# Mutations in a minibinder against an SGNH hydrolase-type esterase domain

Target, an SGNH hydrolase-type esterase domain-containing protein from Testudinoidea: MLWDQLILMLYAVHACQQPPDIIVVHLGENDLGMLKEVELILSARRDFRLILELFPGINIIWSDMLQRKVWRGAVSKARRYVNREVATFLGTIGGTVISHPGIVYGAAELFREDGVHLSNLDAVMFFTDIKYGIRRCLGT

Starting minibinder, 69 residues: MTEEEEDEEDLKRISKRRIFPFGPIFEPEQLDKFEEVAKNGTKKEKRLGRFAKRLNKILLFQFKKQMFN

The two are predicted to dock like this:
Amino acid sequence: MLWDQLILMLYAVHACQQPPDIIVVHLGENDLGMLKEVELILSARRDFRLILELFPGINIIWSDMLQRKVWRGAVSKARRYVNREVATFLGTIGGTVISHPGIVYGAAELFREDGVHLSNLDAVMFFTDIKYGIRRCLGT
Amino acid sequence: MTEEEEDEEDLKRISKRRIFPFGPIFEPEQLDKFEEVAKNGTKKEKRLGRFAKRLNKILLFQFKKQMFN
Repeated sequence: MLWDQLILMLYAVHACQQPPDIIVVHLGENDLGMLKEVELILSARRDFRLILELFPGINIIWSDMLQRKVWRGAVSKARRYVNREVATFLGTIGGTVISHPGIVYGAAELFREDGVHLSNLDAVMFFTDIKYGIRRCLGT
Repeated sequence: MTEEEEDEEDLKRISKRRIFPFGPIFEPEQLDKFEEVAKNGTKKEKRLGRFAKRLNKILLFQFKKQMFN
């Protein structure tokens, strides 16, 4: 799933009878290494602004891209840079950012053989992080 | 409040909202992973696995309902 599929889905959801209260976006990992970092950041900024235009008052949640075991050097650095820039931007428009600190180097021993897919425990921890982010967004 | 009671309250609040989850990790293929952890993990991991399974199902239902499924 590449980033460019998000805009199609946003218009499909906008055509529905009831708008969402919250959108949770975890995306961009498959774009790393295909797009320059700046191109991915600009796409994210554009699409987050579009979400606010299509769904006034919606809560946007960004879930940081995860590290993949197979990534080295430039791609690994690109992940961190894009995550930082997207999180900074989302903060300026009132969105919620979820980081995944427990899914960094535990991944080296918990990744599947292909080094791309999350282990079963990491996937469970990911959803625990998502719960906490949604709770923050719903408030108090 | 216990962690389990907190999880139940969170799931109830989440199930009442219109949440659109976008990303490949939210797809139903993840349910088998959560089931495995819920059966074979440590005590804490089993609780987290059951929670992740329930949360994923709620988000999938809300997504399908949003998309007329």

The site comprised a target strand (I22 to H26), a largely hydrophobic helical face bearing L6, M9 and V13, and a helical stretch from N120 to L138. Binder residues R18 to F22 paired with the strand through backbone hydrogen bonds, while the binder's three helices and a loop covered the neighbouring surface.

All structures and effects here were predicted, and none was measured. Each variant was compared with the baseline, the best design up to that point. Mutations always refer to the binder.

## Q66->L

Q66, in the third helix, hydrogen-bonded to the backbone of target Q18. The mutation was predicted to make the design bind better, and it entered the baseline. Leucine packed against target P20, and binder M67 reached target M9. Nonpolar packing probably suited this spot better than the hydrogen bond.

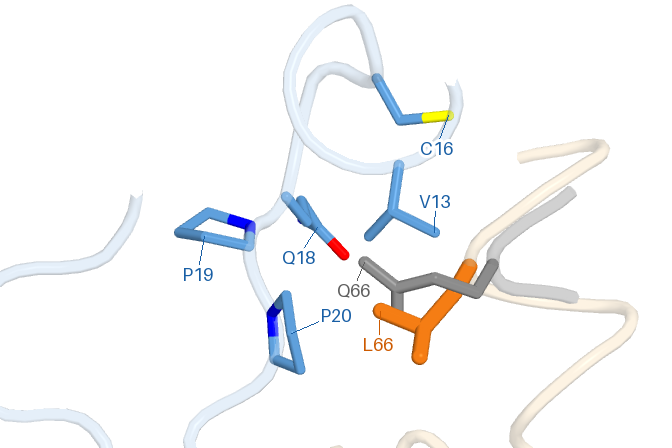
Q66->L near target V13, Q18 and P20, with the old side chain gray, the new one orange and target residues blue. Each close-up shows one of several predicted models, with close polar atoms joined by dashes; the text goes by what most predictions agree on, which may be fewer bonds.

## R13->K/G49->M

R13, in the first helix, hydrogen-bonded to the backbone of target L138 and G139; G49, in the third, grazed target V124. Compared with the baseline, the pair produced much looser predicted binding and was dropped. Lysine only brushed target T140, methionine added no firm contact, and binder V37 lost target V124. Methionine may have crowded its neighbours, but neither mutation was isolated.

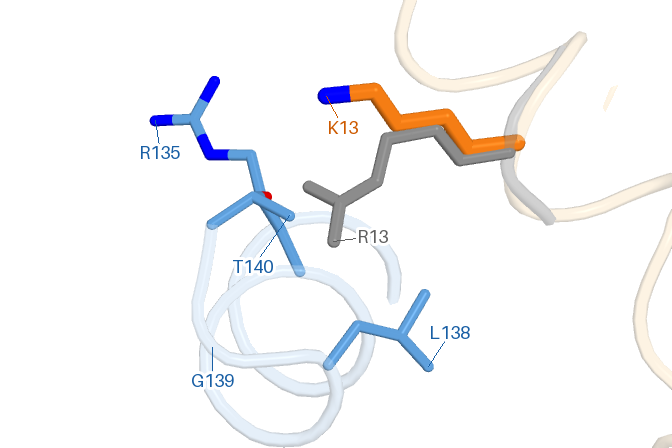
R13->K near target L138, G139 and T140.

## A52->R

A52, in the third helix, lay against target V124 and F127. With arginine there, predicted binding fell sharply, and the baseline stood. R52 kept both contacts, added target A123 and hydrogen-bonded to the backbone of target N120. Burying a large, charged group in this hydrophobic patch probably cost more than those contacts returned.

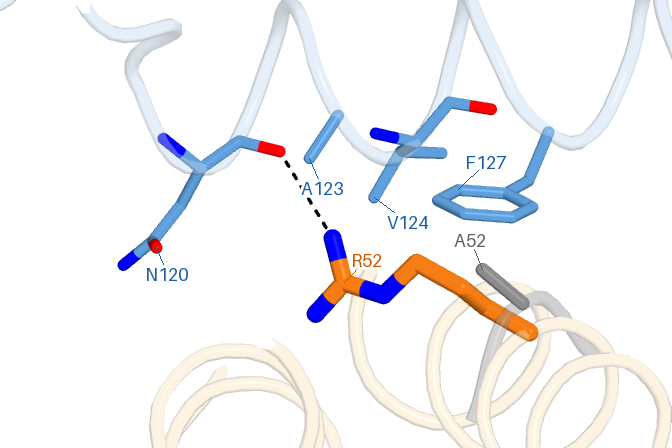
A52->R near target N120, A123, V124 and F127.

## I14->L/K33->I

I14, in the first helix, touched target I134, and K33, in the second, touched target N120. The modelled effect was a large reduction in binding, so neither mutation was kept. Both replacements retained their partners. Binder R13 lost its hold on target L138 and G139, but the contacts did not clearly explain the decline.

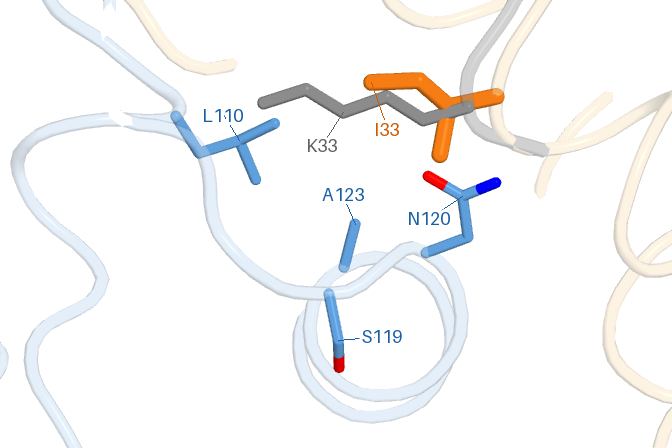
K33->I near target S119, N120 and A123.

## D10->L/F26->L

D10, in the first helix, touched target K131 and formed a salt bridge with target R135. The loop residue F26 contacted target V24, F126, F127 and I130. The variant was predicted to bind about as well as the baseline and was not adopted. L10 rested against both basic residues, whereas L26 had no stable contact. New packing by binder I25 on target V24 and F127 may have compensated.

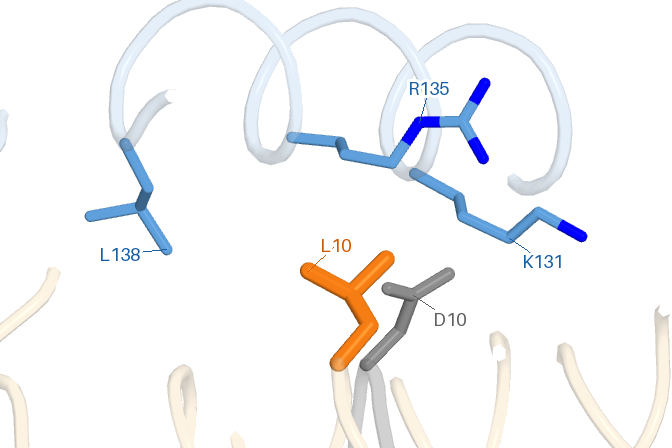
D10->L near target K131, R135 and L138.

## R17->W/K33->E

R17, in the loop before the strand, formed a salt bridge with target D21 and touched target I22 and L138. K33 adjoined target N120. Relative to the baseline, the pair gave much looser computed binding and was discarded. Tryptophan still touched target D21 and L138 but could not form the salt bridge, and glutamate stayed on target N120. Either charge change could have contributed.

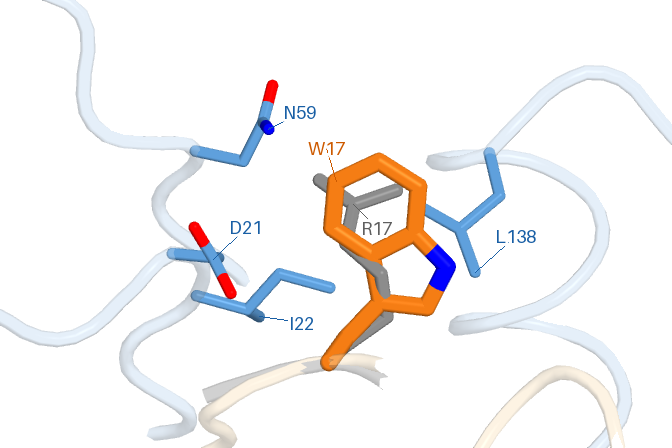
R17->W near target D21, I22 and L138.

## L48->Y/L55->F

In the third helix, L48 skimmed target V124, M125 and T128, while L55 contacted target F127 and K131. Predicted binding dropped steeply with these mutations, leaving the baseline unchanged. Tyrosine packed against target V124 and M125, and phenylalanine additionally reached target I130 and I134. Despite the added contacts, two aromatic rings may have been too bulky for this face.

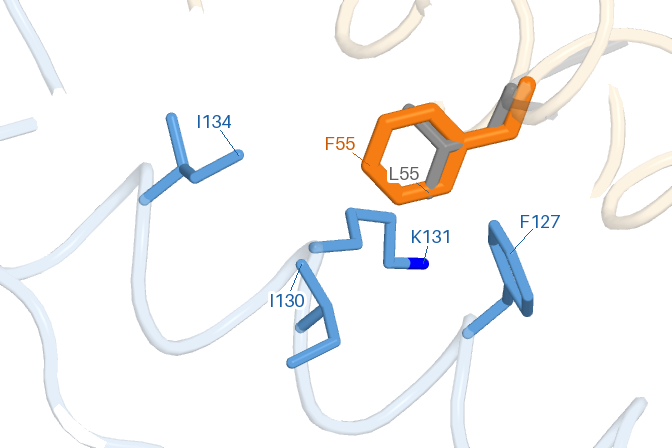
L55->F near target F127, I130, K131 and I134.

## D10->E/I25->Q

D10 paired with target R135, and the loop residue I25 lay against target H26 and F126. Their replacement boosted predicted binding, and both mutations were carried forward. Glutamate preserved the salt bridge, while glutamine kept the old contacts and added target L66. A longer acid or a more polar loop may have fitted better. Binder R13 lost target L138 here too, suggesting that this contact was dispensable.

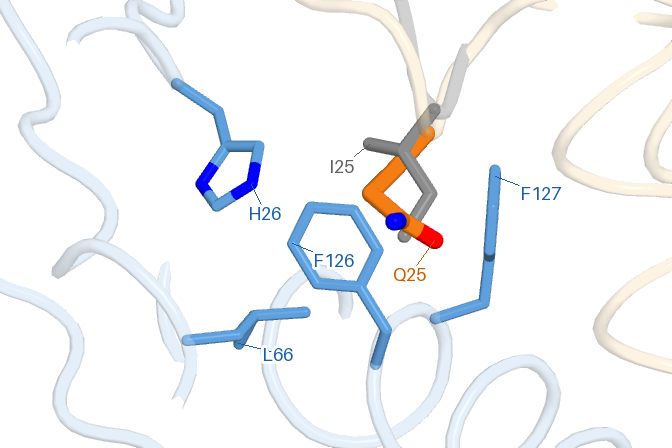
I25->Q near target H26, L66 and F126.

## F51->Y/M67->R

In the third helix, F51 touched target K131, and M67 touched target M9, A12 and V13. The mutations made little difference to predicted binding and were not retained. Tyrosine stayed on target K131, but arginine found no lasting partner. Binder F68 picked up target M9, possibly offsetting the loss.

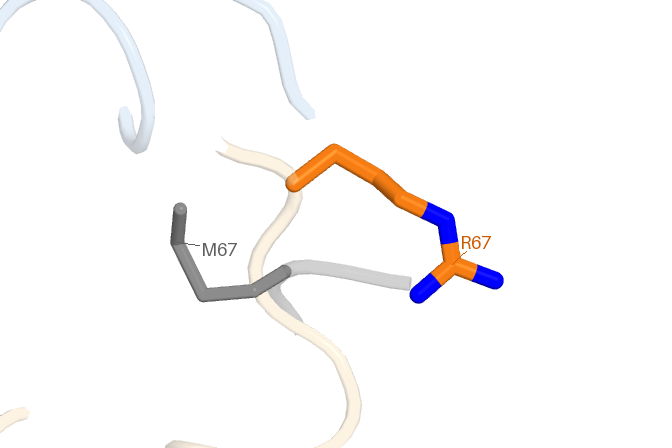
M67->R, with the old binder laid onto the new pose and no target residue close enough to draw.

## R17->A/V37->Q

In this baseline R17 touched target L138, and V37, in the second helix, sat against target N120, L121 and V124. The pair yielded much looser modelled binding and was rejected. Alanine kept target L138, but glutamine only grazed the valine's partners. Poorer nonpolar packing was a plausible cause, although removing the arginine could also have mattered.

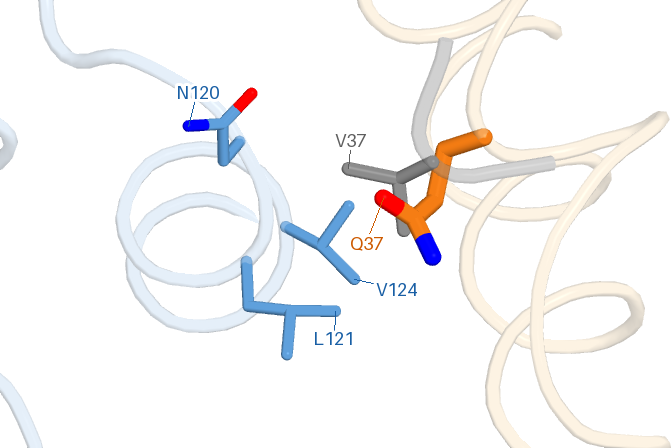
V37->Q near target N120, L121 and V124.

## R13->E

R13 no longer had a consistent target contact. When its charge was reversed, predicted binding stayed roughly level, and the baseline was kept. Glutamate likewise made no stable contact, suggesting a peripheral position in this design.

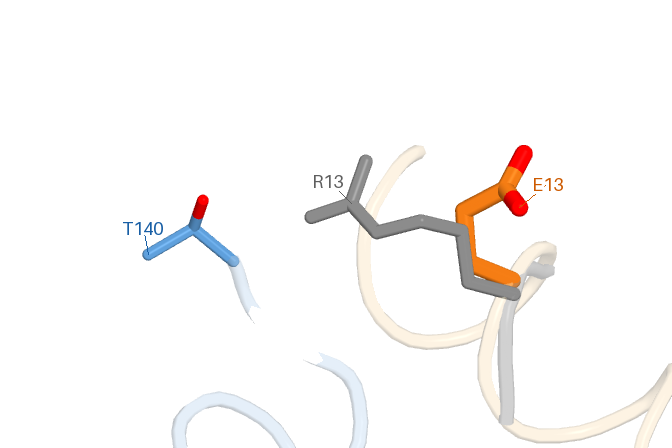
R13->E near target T140.

## F34->R

F34, in the second helix, covered target A123, V124 and F127. Arginine greatly reduced predicted binding and was not kept. It retained only target A123, and neighbouring binder K33 lost target N120. As at position 52, a charged side chain appeared ill suited to this hydrophobic patch.

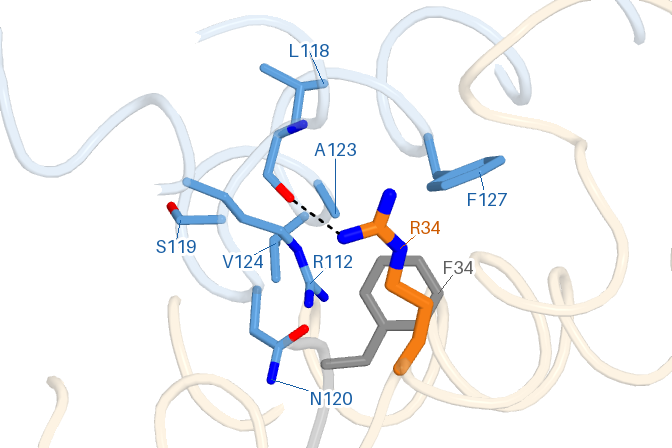
F34->R near target A123, V124 and F127.

## F22->V/L48->K

F22, on the strand, contacted target L6, M9 and L27 and made backbone hydrogen bonds with target V24 and H26. L48 lightly touched target V124 and T128. The variant was predicted to bind better and became the baseline. Valine preserved these interactions and added target I23, while lysine remained marginal. Valine's preference for strands may have helped, as may a polar residue at the interface edge; the two were not separated.

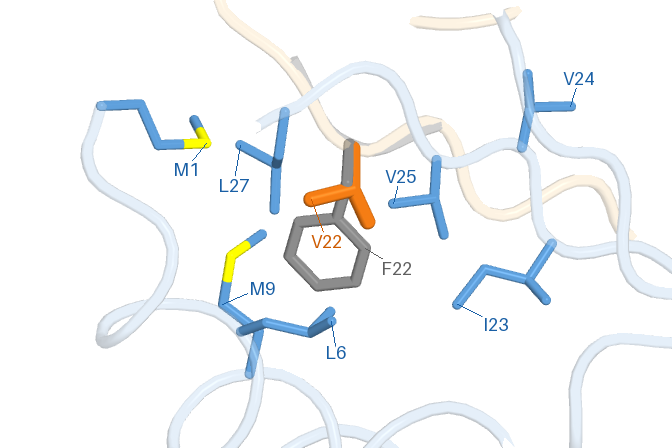
F22->V near target L6, M9, I23 and L27.

## E45->L

E45, in the third helix, formed a salt bridge with target R112 and touched target L121. Against the baseline, leucine produced much looser predicted binding and was discarded. It made no stable contact, and binder E36 lost its hydrogen bond to the backbone of target H117. The charge pair probably anchored this edge of the interface.

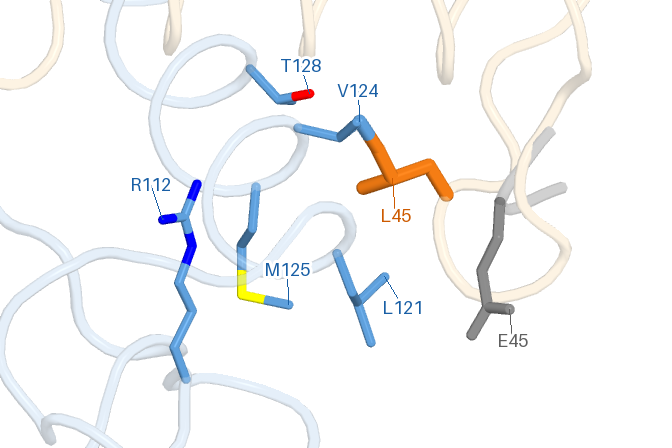
E45->L near target R112, L121 and V124.

## Q25->E/N40->K

Q25 contacted target H26 and F126, and N40, in the second helix, brushed target D114 and V116. With both replaced, computed binding was essentially unchanged, so the baseline remained. Glutamate kept its packing but lay near the like-charged target E29, and lysine formed no salt bridge with target D114. Any individual effects were apparently small or offsetting.

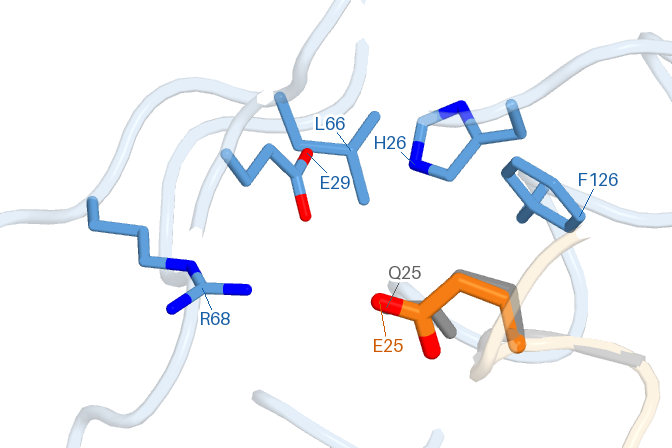
Q25->E near target H26, E29 and F126.

## V37->S/N56->S

V37 contacted target N120, L121 and V124, while N56, in the third helix, touched target F127. The two serines reduced predicted binding and were not adopted. S56 kept its contact, but S37 merely grazed target V124. Both polar replacements of V37 had thus lost packing, suggesting a nonpolar preference, though neither was tested alone.

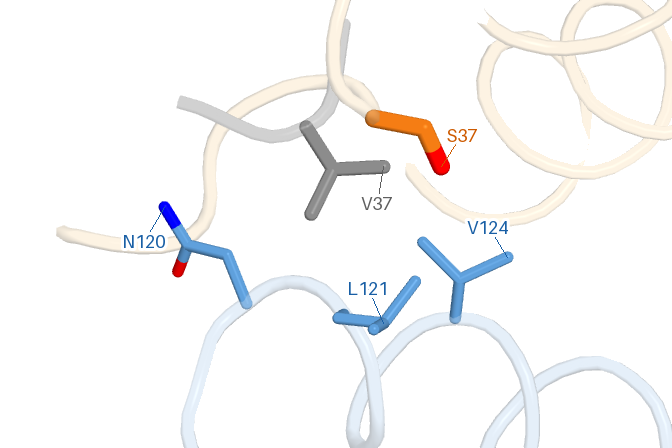
V37->S near target N120, L121 and V124.

## K33->Y/F63->I

K33 lay against target N120 and A123, and F63, in the third helix, against target M9. The variant was predicted to bind far worse and was dropped. Tyrosine contacted target R112, S119 and N120, while isoleucine lost target M9. The salt bridge between binder E45 and target R112 also disappeared, perhaps disturbed by the tyrosine.

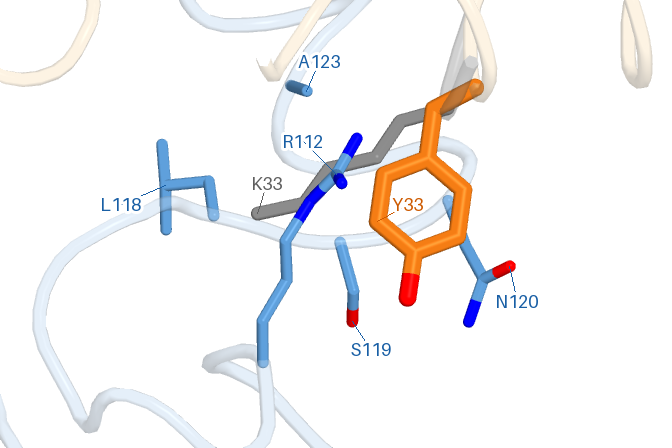
K33->Y near target R112, S119 and N120.

## K33->D/F34->L

K33 touched target N120 and A123, and F34 covered target A123, V124 and F127. Compared with the baseline, the pair gave looser predicted binding and was not kept. Leucine retained all of the phenylalanine's partners. Aspartate formed a salt bridge with target R112 while binder E45 lost its own, so the two acids may have competed.

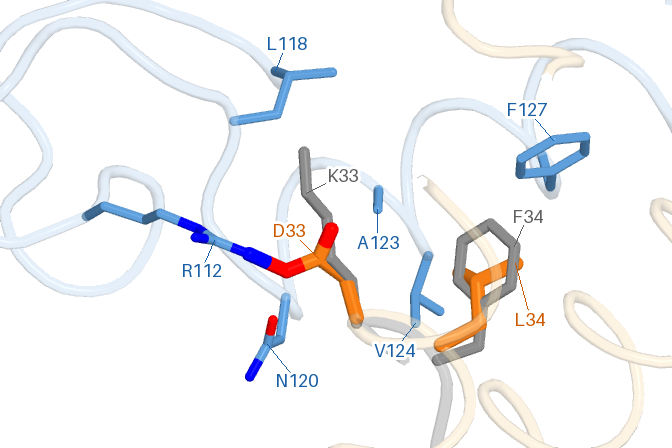
K33->D/F34->L near target R112, N120, V124 and F127.

## Final design

The best design carried D10->E, F22->V, I25->Q, L48->K and Q66->L. It was predicted to bind far better than the start, with a confidently modelled interface.

Final sequence: MTEEEEDEEELKRISKRRIFPVGPQFEPEQLDKFEEVAKNGTKKEKRKGRFAKRLNKILLFQFKKLMFN

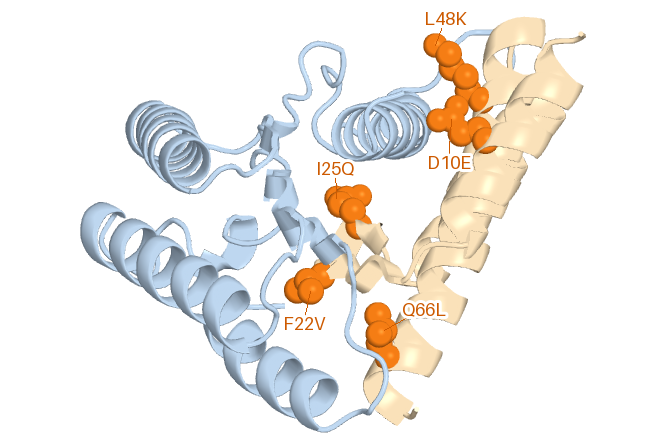
The final complex, with the target pale blue, the binder pale orange and side chains that differ from the start as orange spheres.

## What the predictions favor

The predictions favored a binder strand paired with the target's edge strand, with hydrophobic side chains at binder positions 19, 20 and 22. Valine sufficed at 22, while 19 and 20 were never varied. Leucine at 66 was preferred to glutamine beside target P20.

The target patch of A123, V124 and F127 favored nonpolar partners: phenylalanine at 34, a small residue at 52 and probably valine at 37. The clearest things to avoid were arginine at 34 or 52 and loss of the acid at 45, which paired with target R112.

Evidence from paired mutations was less certain. It supported keeping R17 near target D21 and K33 near target N120, and avoiding aromatic rings at 48 and 55 together. Glutamate at 10 and glutamine at 25 were favored jointly. Binder position 13 tolerated charge reversal, and the contacts at 26 and 67 could be lost in the variants tested. Added contacts alone did not reliably improve predicted binding.